The target is an ArsR-type helix-turn-helix domain-containing protein from Bosea, and the sequence used may be just one domain of it. Its site is a largely helical surface that mixes nonpolar and charged side chains.

Target sequence: MSIADQAAGHAGRNALVFAALGDPTRLGIIMRLGARGPLSTMSLTSATQLSRQAIAKHLRALEDADLVHGKRGGRDKVWELRTERLEDVGAYLAQISAQWDRALGRLRDFVELERP

Starting binder, 93 residues: SKKRRKILKVLRKVSRENKKEPKKPGYLNFFAKLKRPGRKYELGQELIAILTSDDDDDDDDDEIASIIREFSDMASSFKASYEKVVDNFSKIQ

Folding the sequences together gives this model.
Amino acid sequence: MSIADQAAGHAGRNALVFAALGDPTRLGIIMRLGARGPLSTMSLTSATQLSRQAIAKHLRALEDADLVHGKRGGRDKVWELRTERLEDVGAYLAQISAQWDRALGRLRDFVELERP
Amino acid sequence: SKKRRKILKVLRKVSRENKKEPKKPGYLNFFAKLKRPGRKYELGQELIAILTSDDDDDDDDDEIASIIREFSDMASSFKASYEKVVDNFSKIQ
Repeated sequence: MSIADQAAGHAGRNALVFAALGDPTRLGIIMRLGARGPLSTMSLTSATQLSRQAIAKHLRALEDADLVHGKRGGRDKVWELRTERLEDVGAYLAQISAQWDRALGRLRDFVELERP
Repeated sequence: SKKRRKILKVLRKVSRENKKEPKKPGYLNFFAKLKRPGRKYELGQELIAILTSDDDDDDDDDEIASIIREFSDMASSFKASYEKVVDNFSKIQ
């Protein structure tokens, strides 16, 4: 099985993650959770001009993509990043970068060895 | 050849990009990894344009055709999986 075939398989498994991060509000939530650690729905809402209901909907989409985990803490959920999940997606991006490097190496070798 | 010089110029840009190091581990490393493949994607598209240009008949080489096909396949996969996130990350900045 080629490296390109393996990358295609990871792209299929990661499609939900990229779809979830394709919204600027959800990307902002991820960045805020990364910077400040676990935050309640109220805290995340107060950082935006969106309703609490709208933020809760975004958080559910992120949870469905396995990017965040919510725990009940009394009246409000507290949300945290699934750091392992982000590491997996980062590894996928690194694999794509390595595939580019190998193909570029082939091109470099071909061009530098080409006769006049 | 003129095409060969253009290719080598872009390959030097890729080598400079590969020398850059991430700033910090953790979730910031994920976003640094987003930027790096995006810049390689742009350079790869520049290479595809050079390799498919009508300026030179050398494009009939089987090895070049194979490399072009590999770049095109990877660019399609990368774009489908990545472009929207990179675009949104740029807007948040």

All structures here, and all verdicts on whether a change strengthens, weakens or preserves binding, are computed rather than measured. Each variant is compared with the baseline, the best design so far. Changes are always to the binder, and target residues are marked as such.

## Variant 1: S15D

S15D puts a negative charge on a small polar site in helix 1. The starting binder has no reliable placement on the target, so S15 has no known partner. The predicted effect on binding is neutral. The variant cannot be placed either, and the baseline stays.

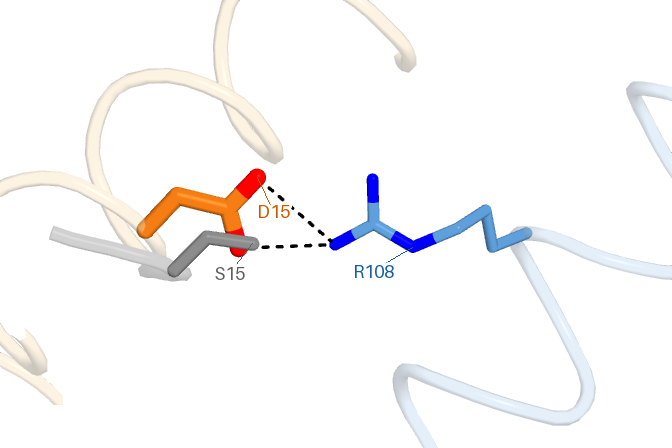
S15D near target R108, with the old side chain in gray, the new one in orange and target residues in blue. Each close-up shows one of several predicted models, with close polar atoms joined by dashes; the description keeps to bonds found in a majority of the models.

## Variant 2: S15V, F30L, S66A

Serines in helices 1 and 3 become nonpolar, and F30 in helix 2 loses its ring. None has defined contacts. Together the changes are predicted to hurt binding. The pose remains uncertain, so the loss cannot be traced to any one of them.

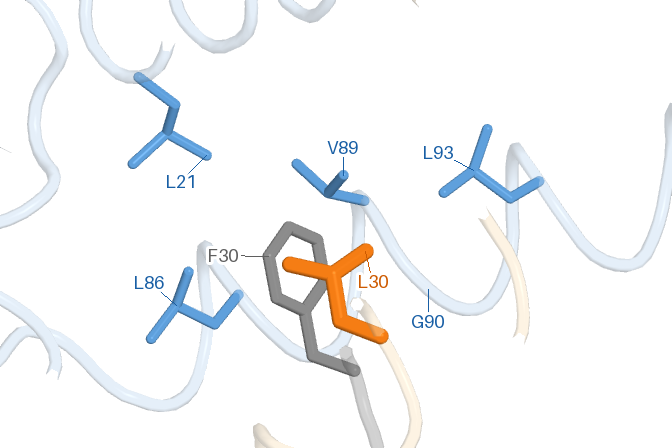
F30L with target L21, L86, V89, G90 and L93.

## Variant 3: K33Y, M74L

K33Y trades a charge for a ring in helix 2, and M74L puts a branched side chain in helix 3. Neither old residue has an established partner. Against the target, the pair makes for an essentially unchanged binder in the model. No dependable interface appears, and neither change is kept.

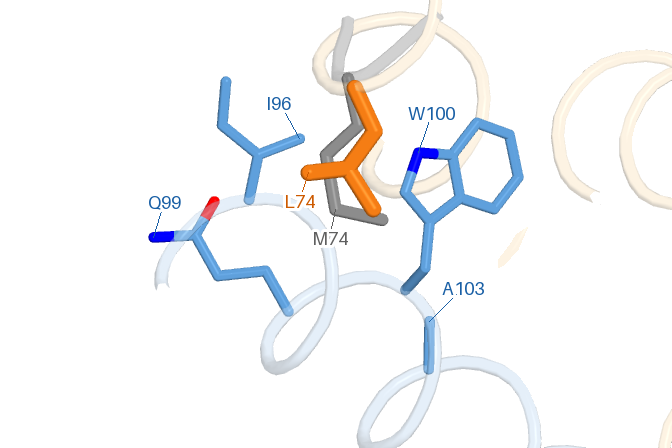
M74L with target I96, Q99, W100 and A103.

## Variant 4: V85S

V85S replaces a nonpolar residue of helix 4, its contacts unknown, with a small polar one. In the predictions, it appears to compromise binding. The complex is still unresolved, though lost hydrophobic surface is a plausible cause.

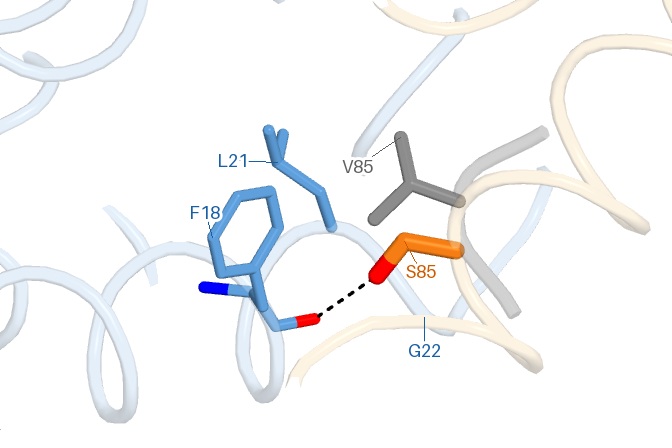
V85S with target F18, L21 and G22.

## Variant 5: F31W, S81E

F31W enlarges a ring in helix 2, and S81E adds an acid to helix 4, both at positions with no assigned contacts. The model flags a possible affinity loss. Without a trustworthy pose, the added bulk and the added charge cannot be judged separately.

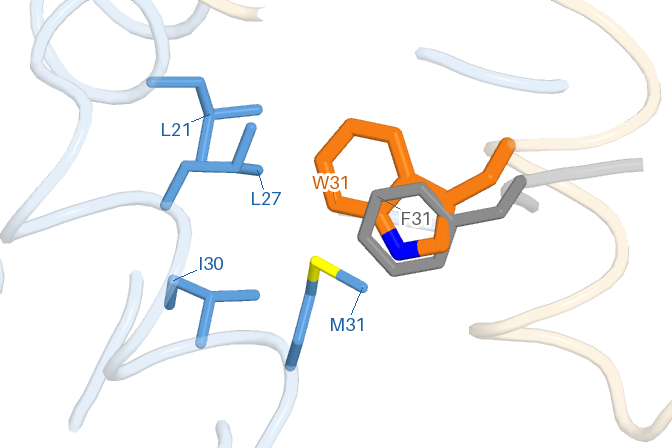
F31W with target L21, L27, I30 and M31.

## Variant 6: S66P, F78L, N88Q

These changes put proline in helix 3, shrink a loop aromatic and lengthen an amide in helix 4. What the old residues touch is unknown. The computed effect on binding is detrimental. Proline may disturb the helix, but there are no reliable contacts to support that reading.

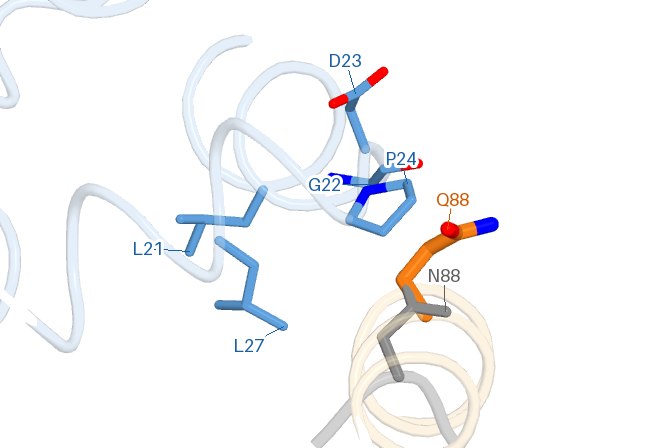
N88Q with target L21, G22, D23, P24 and L27.

## Variant 7: S77R

S77R gives helix 3 a long, positive side chain in place of a serine with no known partner. The change is predicted to be neutral for binding. The binder still finds no definite position, and S77 stays.

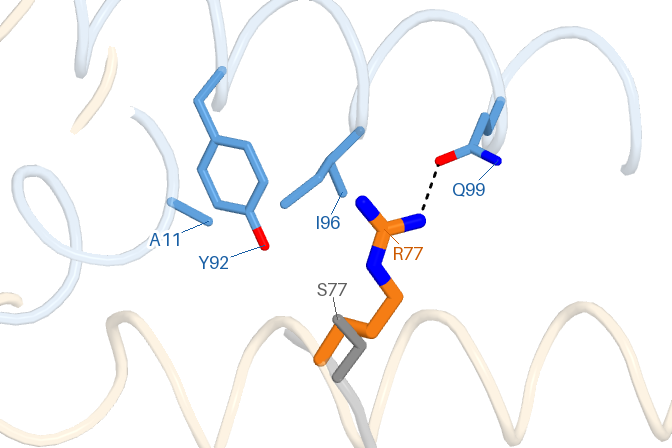
S77R with target A11, Y92, I96 and Q99.

## Variant 8: L8M

L8M exchanges a helix 1 leucine, its contacts undetermined, for a more flexible residue of similar size. It makes for about the same predicted binder. That fits a conservative swap, although the lack of a settled pose limits what it teaches.

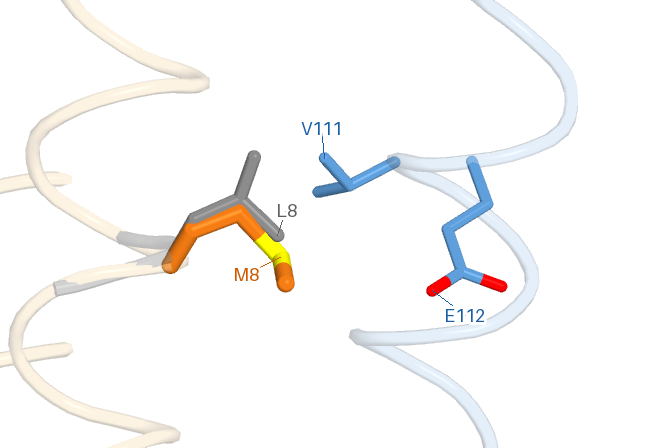
L8M with target V111 and E112.

## Variant 9: L11Q, Y41F

L11Q makes a helix 1 position polar, while Y41F removes a hydroxyl in helix 2. Neither site has contacts to go on. In the model, the pair appears to be neutral. The placement stays unclear, so this says little about what either position tolerates in a formed interface.

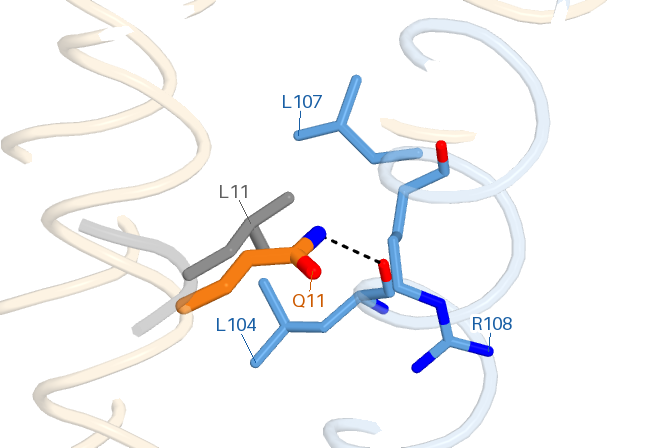
L11Q with target L104, L107 and R108.

## Variant 10: S81M

S81M puts a long nonpolar side chain in helix 4, where the serine has no identified partner. The prediction is that affinity probably does not move. Methionine here is not enough to settle the binder on the target, and it is dropped.

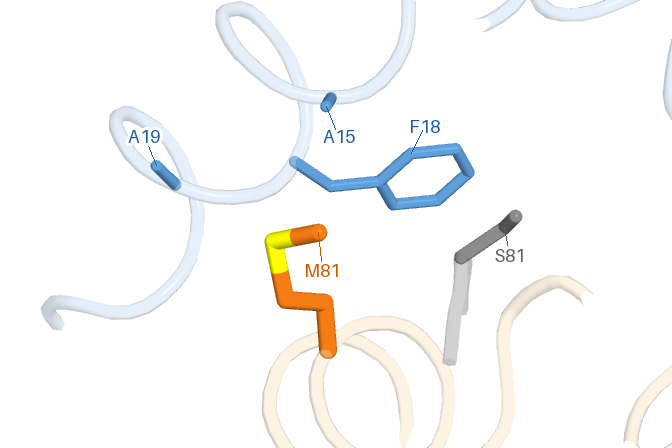
S81M with target A15, F18 and A19, the old binder laid onto the new pose.

## Variant 11: L8F, L34M, N88T

Leucines in helices 1 and 2 become phenylalanine and methionine, and N88 in helix 4 becomes threonine. All three lack defined contacts. The predicted effect on binding is detrimental. Threonine is less suited to a helix than many residues, but nothing in the uncertain complex singles out a cause.

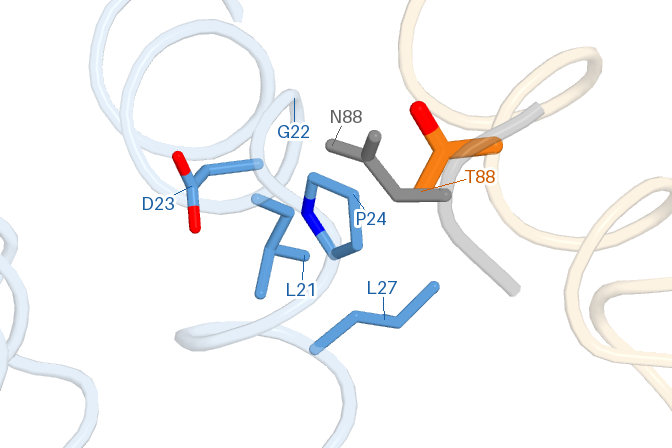
N88T with target L21, G22, D23, P24 and L27.

## Variant 12: F31M, V85H

F31M removes a ring from helix 2, and V85H puts a polar ring in helix 4, again with no known partners. The changes are expected to hurt binding. No firm pose emerges. Both polar replacements of V85 come with a loss, hinting at a nonpolar preference, though F31M may contribute here.

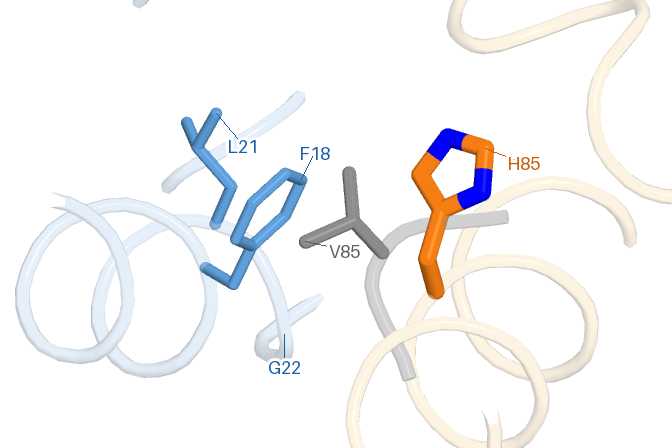
V85H with target F18, L21 and G22.

## Variant 13: P37V, K79G, S81D

P37V removes a proline from helix 2, K79G replaces a loop lysine with glycine, and S81D adds a short acid early in helix 4. None of the old residues has assignable contacts. Against the target, the three make for a far better predicted binder, which becomes the baseline.

The binder now takes a well-defined position. V37 rests against target L93, D81 lies against target F18 and A19, and G79 makes no consistent contact. Removing proline may regularize helix 2, glycine may ease the turn, and aspartate may stabilize the start of helix 4. None is tested alone, so the credit belongs to the set.

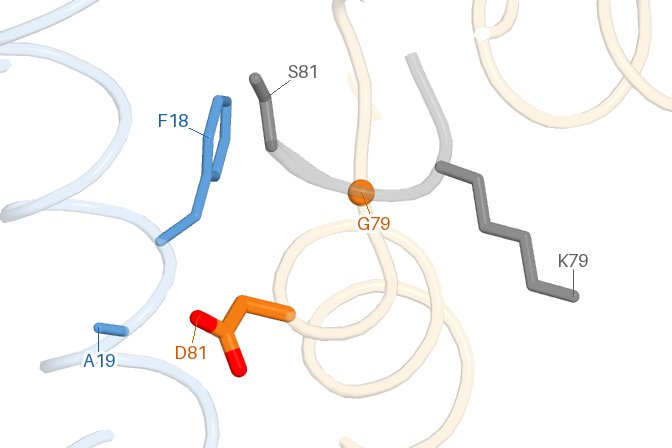
S81D and K79G with target F18 and A19, the old binder laid onto the new pose.

## Variant 14: F71R, Y82F

F71 in helix 3 contacts target A103 and L104, and Y82 in helix 4 contacts target F18. In the predictions, changing them to arginine and phenylalanine appears to be neutral, so the baseline stays.

R71 lies along target Q99 and W100 instead, while F82 keeps F18. Elsewhere, binder I64 gains target L107, D60 takes over from E63 against target F110, and S66 loses its hydrogen bond to target R106. The gains and losses may roughly cancel.

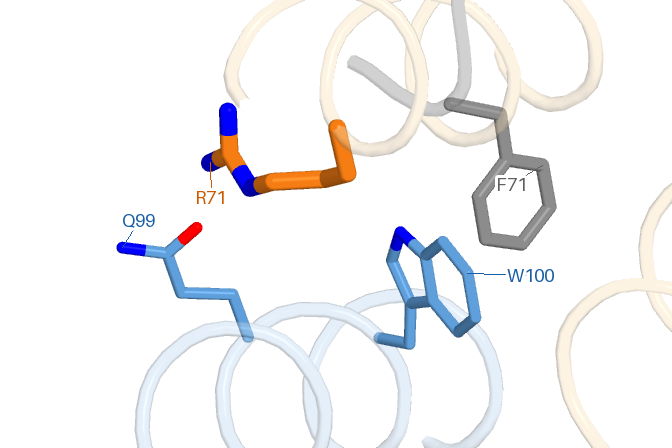
F71R with target Q99 and W100, the old binder laid onto the new pose.

## Variant 15: F30Y, Y41F, E70Y

In helix 2, F30 sits among target L21, L86, V89 and L93, and Y41 meets target W100. In helix 3, E70 touches target A103 and forms a salt bridge with target R106. The model flags a possible affinity loss for F30Y, Y41F and E70Y together.

Y30 retains only L86, and Y70 keeps A103 but gives up the salt bridge. F41 still meets W100. A hydroxyl in a nonpolar patch and a missing charge pair are both plausible causes, and this variant does not separate them.

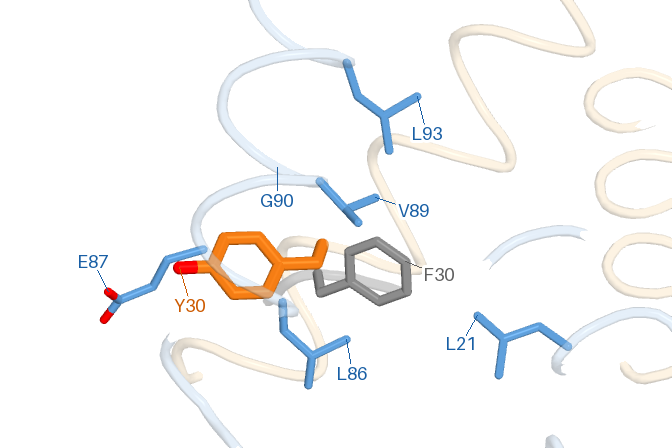
F30Y with target L21, L86, E87, V89, G90 and L93.

## Variant 16: F71L, Y82F

F71, against target A103 and L104, becomes leucine, and Y82, against target F18, becomes phenylalanine. The predicted effect on binding is favorable, and both changes join the baseline.

L71 keeps both neighbors and adds target W100, while F82 holds F18. Binder D61 also no longer sits close to the like charge of target E114. Variant 14 shares Y82F and that relief without improving, which points to leucine being preferable to arginine at 71. It probably fits this nonpolar stretch better. The contribution of Y82F itself remains unknown.

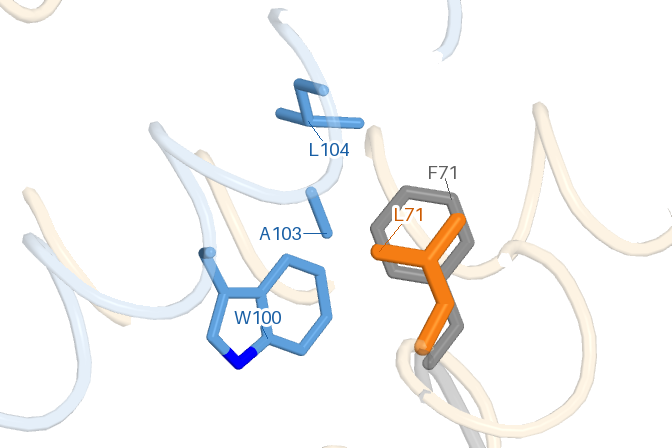
F71L with target W100, A103 and L104.

## Variant 17: F30V, E70D, M74Q

F30V shrinks the residue that spans target L21, L86, V89 and L93. E70D shortens the acid that meets target A103 and R106, and M74Q makes a helix 3 contact with target Q99 and W100 polar. The changes are predicted to hurt binding.

V30 reaches only V89. D70 keeps the salt bridge but loses A103, and Q74 keeps its neighbors while adding hydrogen bonds to their backbone. Binder Y27 shifts from target M31, G34 and A35 to T83 and L86. The underfilled patch at 30 is a likely cause, although every replacement of F30 comes with other changes.

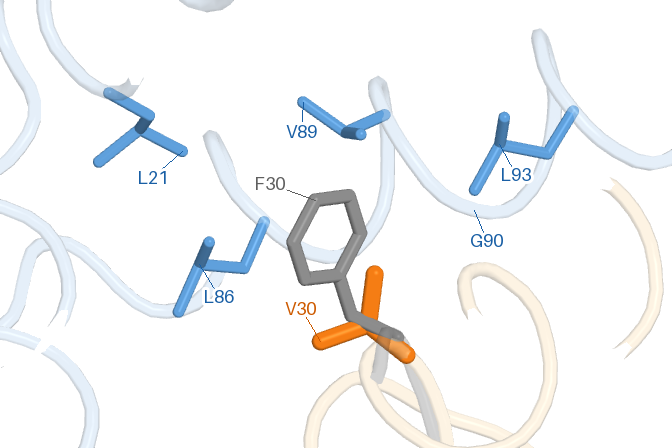
F30V with target L21, L86, V89, G90 and L93.

## Variant 18: D59G

D59G removes one charge from the binder's acidic loop, at a position with no lasting target contact. It makes for an unchanged binder in the model. G59 does not engage the target either, which probably explains the indifference, and D59 stays.

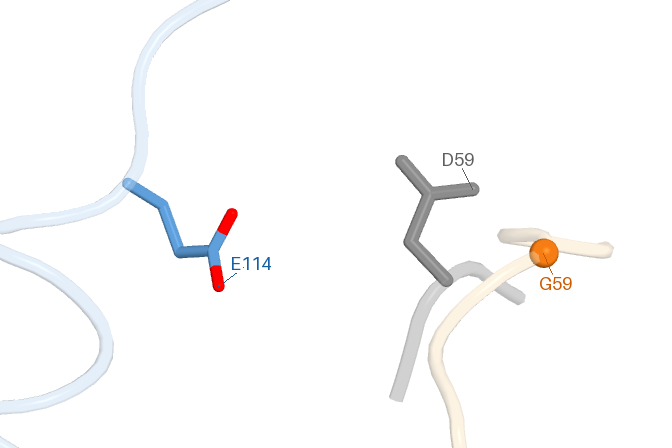
D59G with target E114.

## Variant 19: Y41K

Y41K puts a flexible, positive side chain in helix 2, where the baseline's tyrosine only grazes target W100. In the predictions, it appears to boost binding, and it is carried forward.

K41 lies against W100. Binder K33 gains target L93, and V37 extends to target I96 and S97, although L71 loses target A103. Lysine's hydrocarbon stem suits the face of a tryptophan, and removing the ring may let helix 2 sit closer.

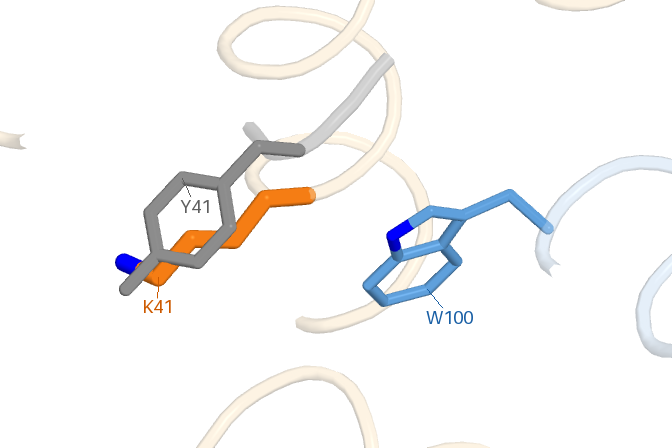
Y41K with target W100.

## The resulting design

The best design overall is variant 19, carrying P37V, Y41K, F71L, K79G, S81D and Y82F. It is predicted to bind far better than the start, with a confidently modelled interface.

Final sequence: SKKRRKILKVLRKVSRENKKEPKKPGYLNFFAKLKRVGRKKELGQELIAILTSDDDDDDDDDEIASIIRELSDMASSFGADFEKVVDNFSKIQ

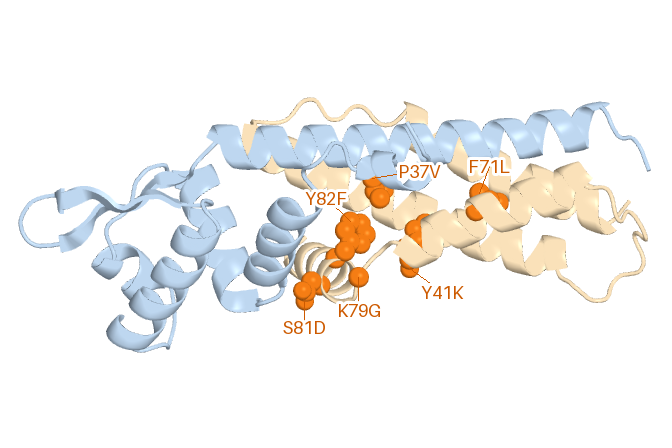
The whole final complex, with the target in pale blue, the binder in pale orange and side chains that differ from the start as orange spheres.

## What this target wants

The predictions favor broad nonpolar coverage of the target's helices. Binder F30 spans target L21, L86, V89 and L93, with L34 and V37 continuing along L93. Binder K41, L71, M74 and F78 surround target W100. Lysine at 41 has direct support, as does leucine over arginine at 71. Binder F82 and V85 cover target F18, while I7, L11 and I67 cover target L107.

Polar side chains complete the modelled interface: binder E63 and E70 pair with target R106, K40 pairs with target D101, and S15 hydrogen bonds to target R108. Many of these contacts are never tested singly in a defined pose.

The predictions also favor keeping V37, G79 and D81 together, since the interface first takes shape with that set. They argue against polar residues at 85 and, less directly, against shrinking F30, adding a hydroxyl to it or giving up the salt bridge at 70.